The target is the bacterial toxin RelE: MTWTIKYTSTAKVQLRKLDRPVAARILDYMDQRVAILDDPRTLGKALSGNLGGLWRYRVGDCRVICEIQGTSVSILVVKIGNRREVYR

The starting binder is a nanobody, numbered sequentially along its chain: QVQLQESGGGLVQPGGSLRLSCAASGFTGSIYLAYWVRQAPGEGREWVSVIGWDDGSTYYADSVKGRFTIARDNVKNTLYLLMDSLKSDDTAVYYCAALIDNPRLGVFTLHWGQGTQVTVSS

Folding the sequences together gives this model.
């Protein structure tokens, strides 16, 4: 099973702020490590509190916050950034 | 359906040159970011070069700096990798990738080509 990775308008803005090699590393991780999993929750961690229901992956110093959409076999990246920016 | 099609791979002698192409089609949005990776036999994937589509900014892995040039053609939606001074350790399958914007839906999606073999043989 292969999950479709999608990036929201917020995530697009956040990718634009990253150095291009860092952005490429995040894209590669999501597509080559996460999207190929039968269960994408095998990696990363669940978030709680005001981000409850979302899932988090780590790529270097960056965090990738996602909504895992099981019905459509999609993972929607909603926020990307370092730990100080991404949790606000 | 979005398709990325690589071409230009082949067999070349050390010191030779090749130009890889990656034509993107089947979408209405724009490319935001595109890049090349390579995978030699028995190796993991190695990032090679990336270009910001809108501003033309380029970045290279240390292993290819000064020998490889990444470029794009905005009209043809085509990504290029010009490879000069090729060495045997450049032998790999080269893959292109493009992050494609759909402004109507507000999402990017990442798409990959099938790969093109480059073999540098003395």

All structures and outcomes here are computed rather than measured, so real binding may differ.

## Variant 1

Binder Phe108 pairs backbones with target Tyr7 and rests against Tyr7 and Lys12; binder Asn102 has no steady contact. Does predicted binding survive N102D + F108D intact?

Result: No, it weakens, and the binder cannot be placed reliably. Trading an aromatic ring for a charge probably costs packing.

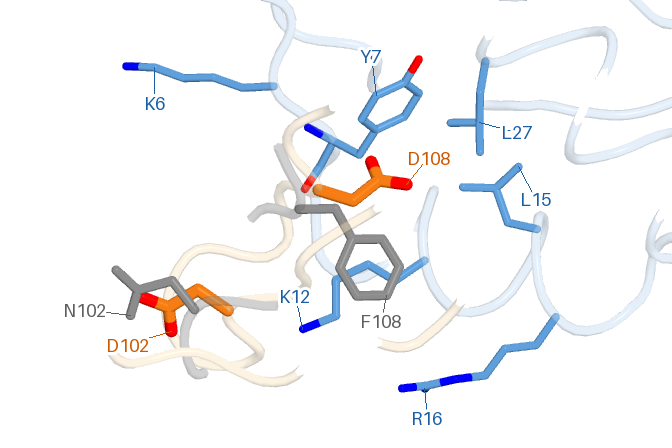
N102D + F108D overlaid on the earlier pose, with old side chains gray, new ones orange and target residues, including Tyr7 and Lys12, blue. Only one of the repeated predictions is pictured each time, with dashes for its possible hydrogen bonds; some don't hold up in repeat predictions, and the text doesn't count them.

## Variant 2

Binder Leu99 touches target Tyr7 and Leu27, while binder Asp101 salt-bridges target Lys12. Is L99F + D101E, in CDR3, enhancing, neutral or detrimental to predicted affinity?

Result: Strongly enhancing, and this becomes the working design. Phe99 additionally reaches target Lys12 and Leu15, while Glu101 holds no steady contact. The larger ring may fill this mostly hydrophobic patch better, though neither change is tested alone.

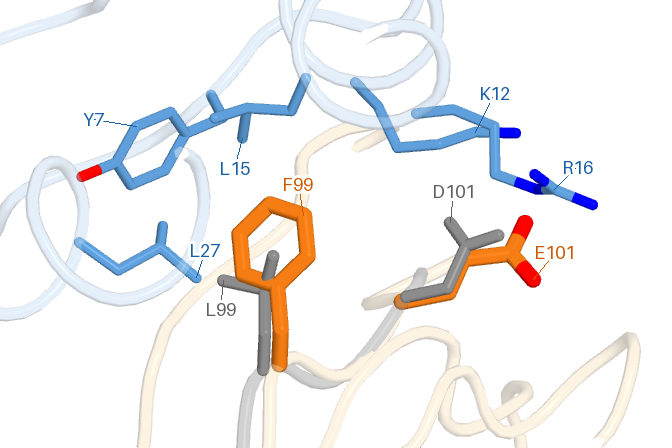
L99F + D101E beside target Tyr7, Lys12, Leu15 and Leu27.

## Variant 3

Binder Asp55 salt-bridges target Arg16 and Arg20, and binder Val107 touches target Lys6. Does D55K + V107W gain or lose predicted affinity?

Result: It loses heavily, with no dependable pose. Lysine plausibly repels the arginines, and tryptophan may be too bulky.

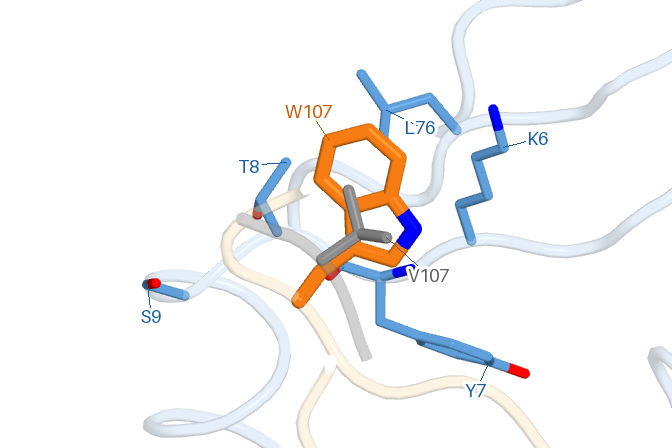
V107W overlaid on the earlier pose near target Lys6 and Leu76.

## Variant 4

In CDR2, Gly52 grazes target Arg20, and binder Asp55 pairs with both arginines. Does G52I + D55F strengthen predicted binding?

Result: No, it gets much weaker, and the binder's placement is uncertain. Lost charge pairing and crowding are both plausible causes.

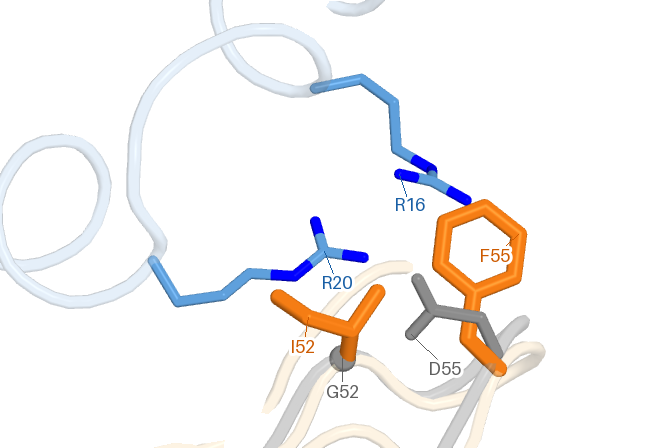
G52I + D55F overlaid on the earlier pose near target Arg16 and Arg20.

## Variant 5

In CDR1, Tyr32 touches target Lys12, and Tyr35 lies against target Ala24 and Leu27. Would Y32S + Y35F strengthen the modelled grip?

Result: No, it weakens greatly, and no convincing complex forms. The binder may miss the ring at 32, the hydroxyl at 35, or both.

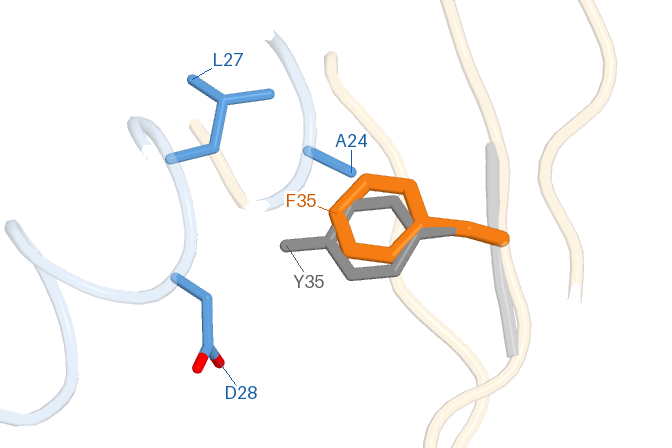
Y35F overlaid on the earlier pose near target Ala24, Leu27 and Asp28.

## Variant 6

Binder Asp55 pairs with target Arg16 and Arg20; binder Phe99 sits among target Tyr7, Lys12, Leu15 and Leu27. Does predicted binding survive D55W + F99W intact?

Result: No, it weakens sharply, leaving no trustworthy pose. The acid is gone, and tryptophan may overfill the space at 99.

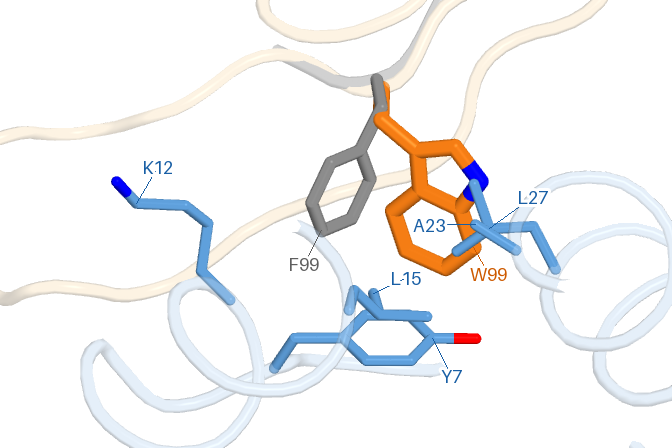
F99W overlaid on the earlier pose near target Tyr7, Leu15 and Leu27.

## Variant 7

Binder Asp55 bridges both arginines. Binder Phe108 pairs backbones with target Tyr7 and touches target Thr8, Ser9 and Lys12. Is D55E + F108W enhancing, neutral or detrimental to predicted affinity?

Result: Strongly enhancing, and both changes join the working design. Glu55 bridges target Arg20, Trp108 keeps the backbone bond and Lys12 contact, and binder Leu33 now meets target Leu27. A broader ring may cover the lysine's carbon chain better, but the contacts do not clearly explain the gain.

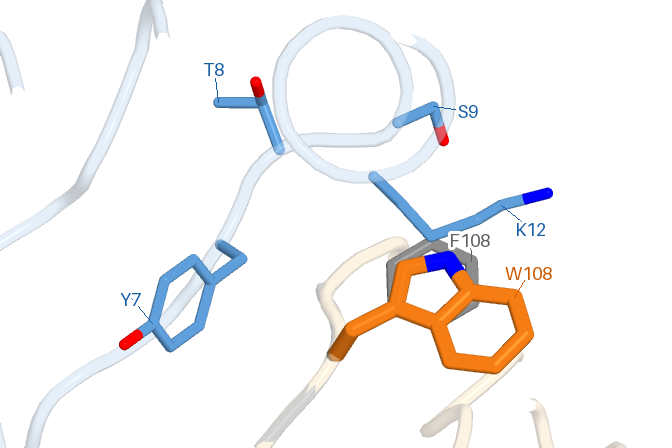
F108W beside target Tyr7, Thr8, Ser9 and Lys12.

## Variant 8

Binder Tyr35 touches target Ala24, and binder Val107 touches target Lys6. Does Y35A + V107L gain or lose predicted affinity?

Result: It loses a great deal. Leu107 still meets Lys6, but Ala35 has no steady partner, probably being too short to reach the target helix.

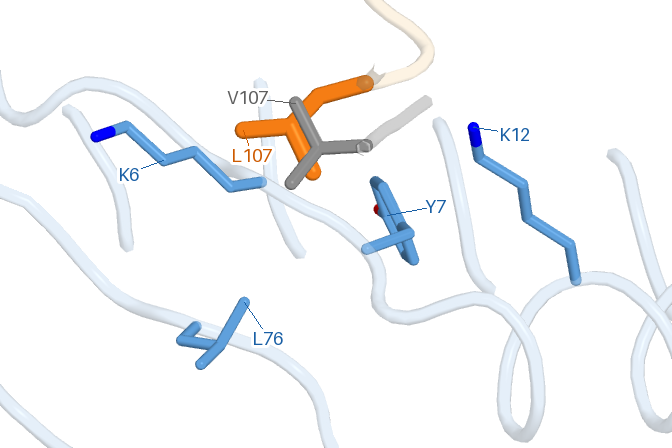
V107L beside target Lys6, Tyr7 and Leu76.

## Variant 9

Binder Tyr32 lies against target Lys12 and Arg16, hydrogen-bonding the latter; binder Trp108 contacts target Tyr7 and Lys12. Does Y32S + W108L strengthen predicted binding?

Result: No, it gets far weaker, without a reliable pose. Shrinking both side chains likely strips away packing around Lys12.

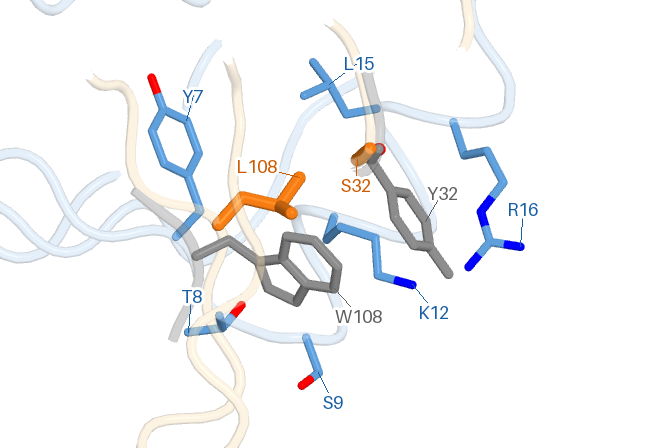
Y32S + W108L overlaid on the earlier pose near target Tyr7, Lys12 and Arg16.

## Variant 10

Binder Tyr32 contacts target Lys12 and Arg16, while binder Thr109 touches target Lys6. Would Y32L + T109I strengthen the modelled grip?

Result: Yes, and the working design takes both changes. Both residues keep their packing partners, though Leu32 gives up the hydrogen bond. Binder Tyr35 gains one to target Asp28. Nonpolar side chains may suit the long carbon stems of lysine and arginine.

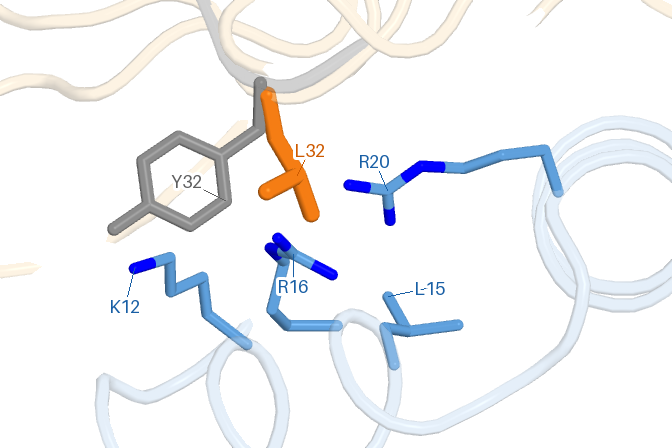
Y32L beside target Lys12 and Arg16.

## Variant 11

Binder Leu33 and Leu110 both touch target Leu27, and Leu110 also meets target Asp31. Does predicted binding survive L33D + L110H intact?

Result: No, it weakens greatly. Asp33 bridges target Arg16 and Arg20, and His110 hydrogen-bonds Asp31. These gains apparently cannot repay reduced hydrophobic cover on Leu27 and the loss of binder Tyr35's hydrogen bond.

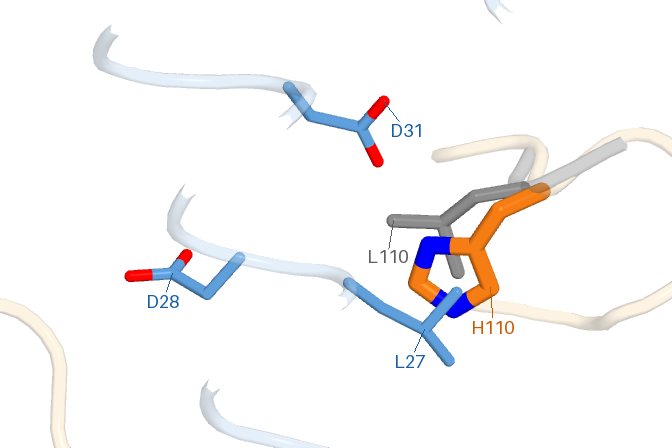
L110H beside target Leu27, Asp28 and Asp31.

## Variant 12

Binder Tyr35 contacts target Ala24 and Asp28; binder Phe99 contacts target Tyr7, Leu15 and Leu27. Does Y35K + F99T gain or lose predicted affinity?

Result: It loses heavily, and no dependable complex emerges. Removing both rings probably hollows out the interface's core.

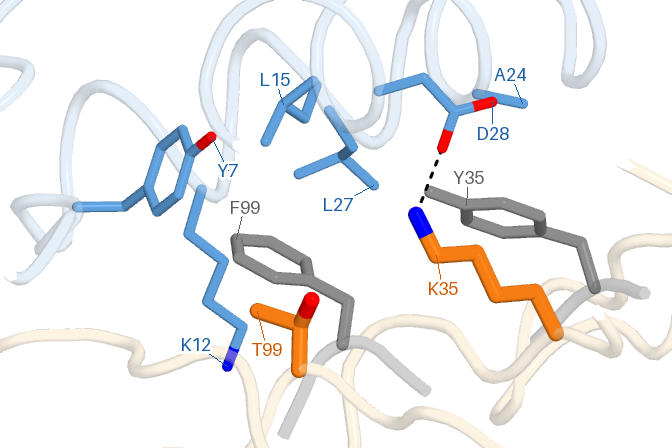
Y35K + F99T with target Tyr7, Leu15, Leu27 and Asp28.

## Variant 13

Binder Trp108 contacts target Tyr7 and Lys12, and binder Ile109 touches target Lys6. Is W108F + I109V enhancing, neutral or detrimental to predicted affinity?

Result: Detrimental. Both smaller residues keep their partners, though binder Tyr35 loses packing against target Asp28. The contacts explain little; less surface may be buried.

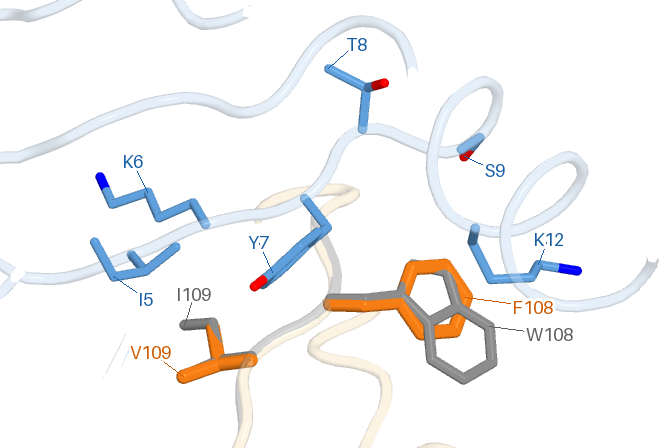
W108F + I109V beside target Lys6, Tyr7 and Lys12.

## Variant 14

In the working design, Glu55 bridges target Arg16 and Arg20, while binder Leu105 has no steady partner. Does E55D + L105E strengthen predicted binding?

Result: No, it stays about the same, and neither change is kept. Asp55 retains both bridges, suggesting either acid serves. Glu105 adds one to target Lys6, perhaps too exposed to water to matter.

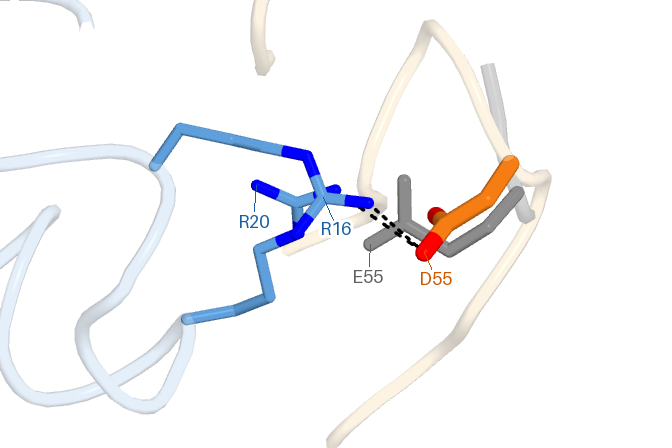
E55D beside target Arg16 and Arg20.

## Variant 15

Binder Tyr35 contacts target Ala24 and Asp28, and binder Gly52 just brushes target Arg20. Would Y35G + G52D strengthen the modelled grip?

Result: No, it weakens. Asp52 bridges target Arg16 and Arg20, but binder Glu55 loses Arg20, and Gly35 makes no steady contact. The new acid may only partly offset the missing tyrosine.

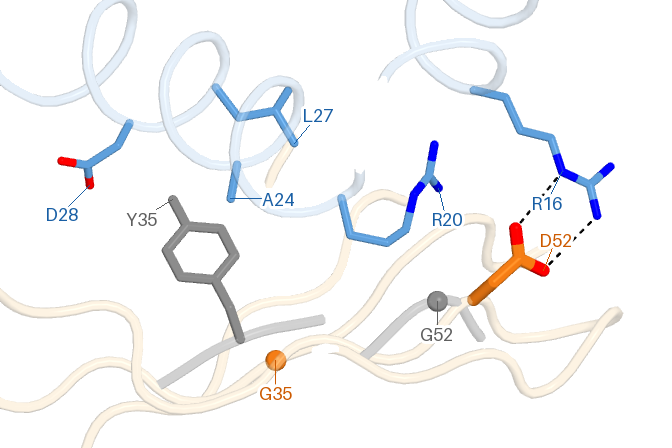
Y35G + G52D with target Arg16, Arg20, Ala24 and Asp28.

## Variant 16

Binder Tyr35 meets target Ala24 and Asp28, while binder Ile109 leans on target Lys6. Does predicted binding survive Y35I + I109F intact?

Result: No, it weakens sharply. Neither new residue holds a steady contact, suggesting that hydrophobicity without a matching shape is insufficient.

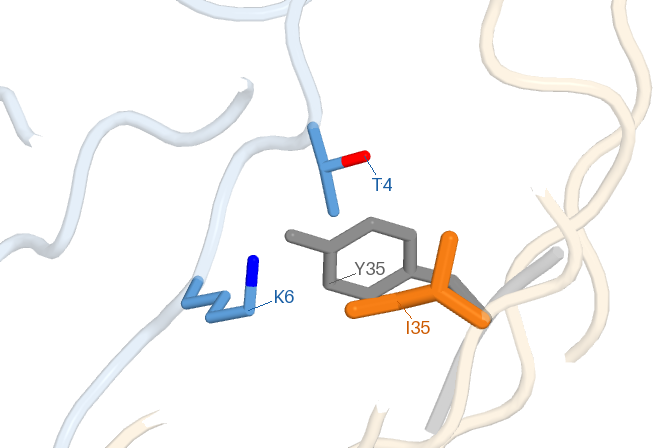
The Y35I variant, with the old binder overlaid on the new pose and target Thr4 and Lys6 drawn.

## Variant 17

Binder Ser57 grazes target Arg20, and binder Leu110 rests against target Leu27 and Asp31. Is S57E + L110R enhancing, neutral or detrimental to predicted affinity?

Result: Strongly detrimental, although Arg110 salt-bridges target Asp28 and Asp31. Glu57 still only skims Arg20. The contacts do not explain the loss; stripping water from arginine may cost more than its bridges return.

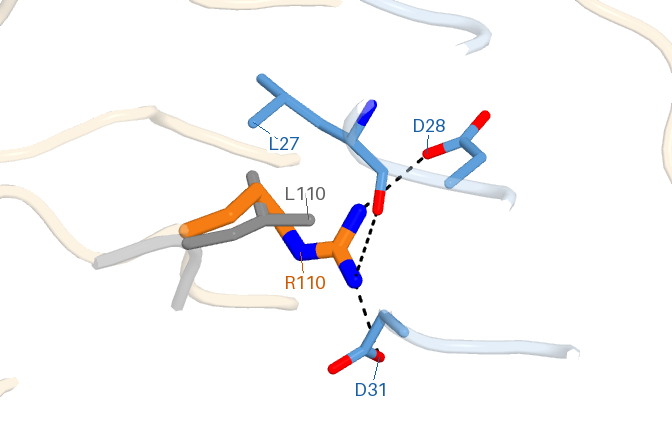
L110R beside target Leu27, Asp28 and Asp31.

## Variant 18

Binder Leu32 touches target Lys12 and Arg16; binder Trp108 touches Lys12 and pairs backbones with target Tyr7. Does L32V + W108P gain or lose predicted affinity?

Result: It loses greatly, and placement becomes uncertain. Proline lacks a backbone NH and probably disrupts pairing with the target strand, while valine has less reach.

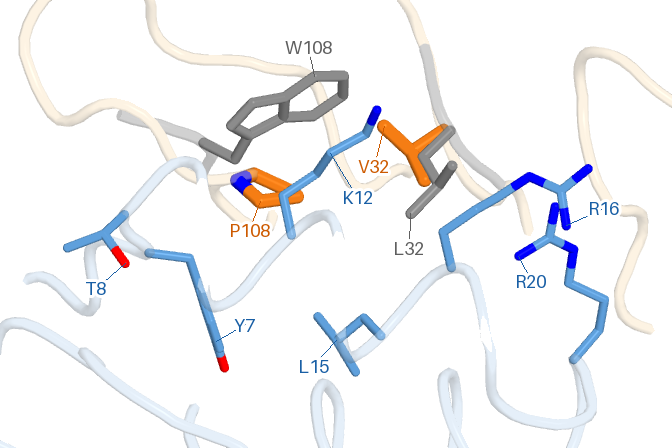
L32V + W108P overlaid on the earlier pose near target Tyr7, Lys12 and Arg16.

## Variant 19

In CDR2, Val50 and Tyr59 lie against target Arg20 and Pro21, with Val50 also touching target Ala24. Does V50N + Y59V strengthen predicted binding?

Result: No, it gets much weaker. Val59 keeps its partners, and Asn50 hydrogen-bonds Arg20's backbone but leaves Pro21 and Ala24. Binder Tyr35 also loses target Asp28. Reduced nonpolar packing is a likely cause.

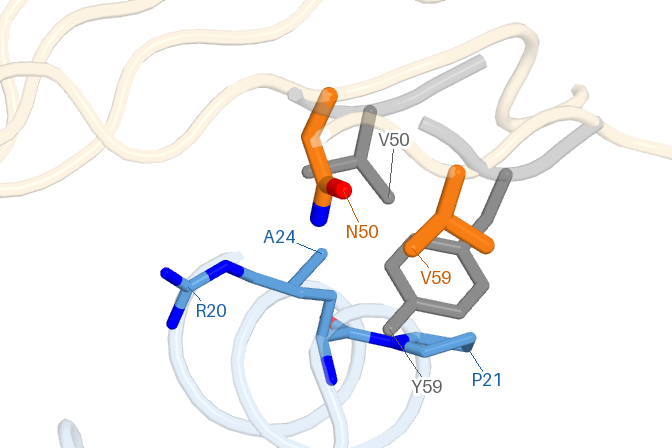
V50N + Y59V beside target Arg20, Pro21 and Ala24.

## The best design

Variant 10 ranks highest, with predicted binding far better than the start. It carries Y32L + D55E + L99F + D101E + F108W + T109I.

Its sequence is: QVQLQESGGGLVQPGGSLRLSCAASGFTGSILLAYWVRQAPGEGREWVSVIGWDEGSTYYADSVKGRFTIARDNVKNTLYLLMDSLKSDDTAVYYCAAFIENPRLGVWILHWGQGTQVTVSS

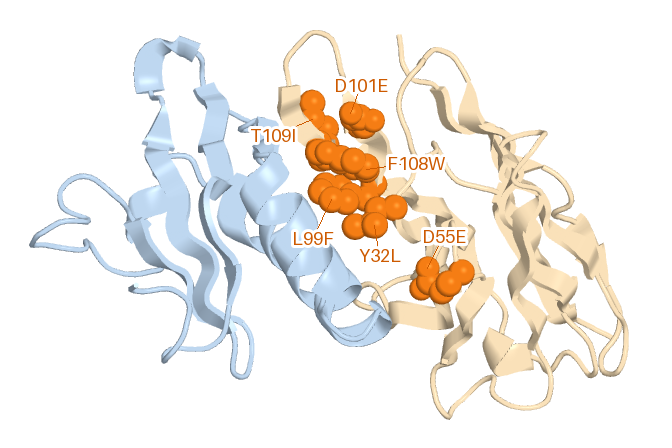
The final complex, with the target pale blue, the binder pale orange and changed side chains as orange spheres.

## What RelE wants from a binder

Because changes come in pairs, preferences at single positions are inferences. The predictions favor a hydrophobic core around target Leu27, built from binder Phe99, Leu33 and Leu110. Beside it, they favor binder Tyr35, which can both pack against the helix and hydrogen-bond target Asp28.

Along the target strand, they favor a large aromatic at binder 108, preferably tryptophan, with its backbone paired to target Tyr7. Binder Leu32, Val50, Tyr59 and Ile109 supply packing against the target's lysines, arginines and Pro21, while an acid at binder 55 complements target Arg16 and Arg20.

The predictions argue against replacing binder Tyr35, removing the acid at 55, shrinking 108, or putting tryptophan at 99. They also disfavor polar or charged residues at binder 33, 50, 99 and 110, even where these add hydrogen bonds or salt bridges.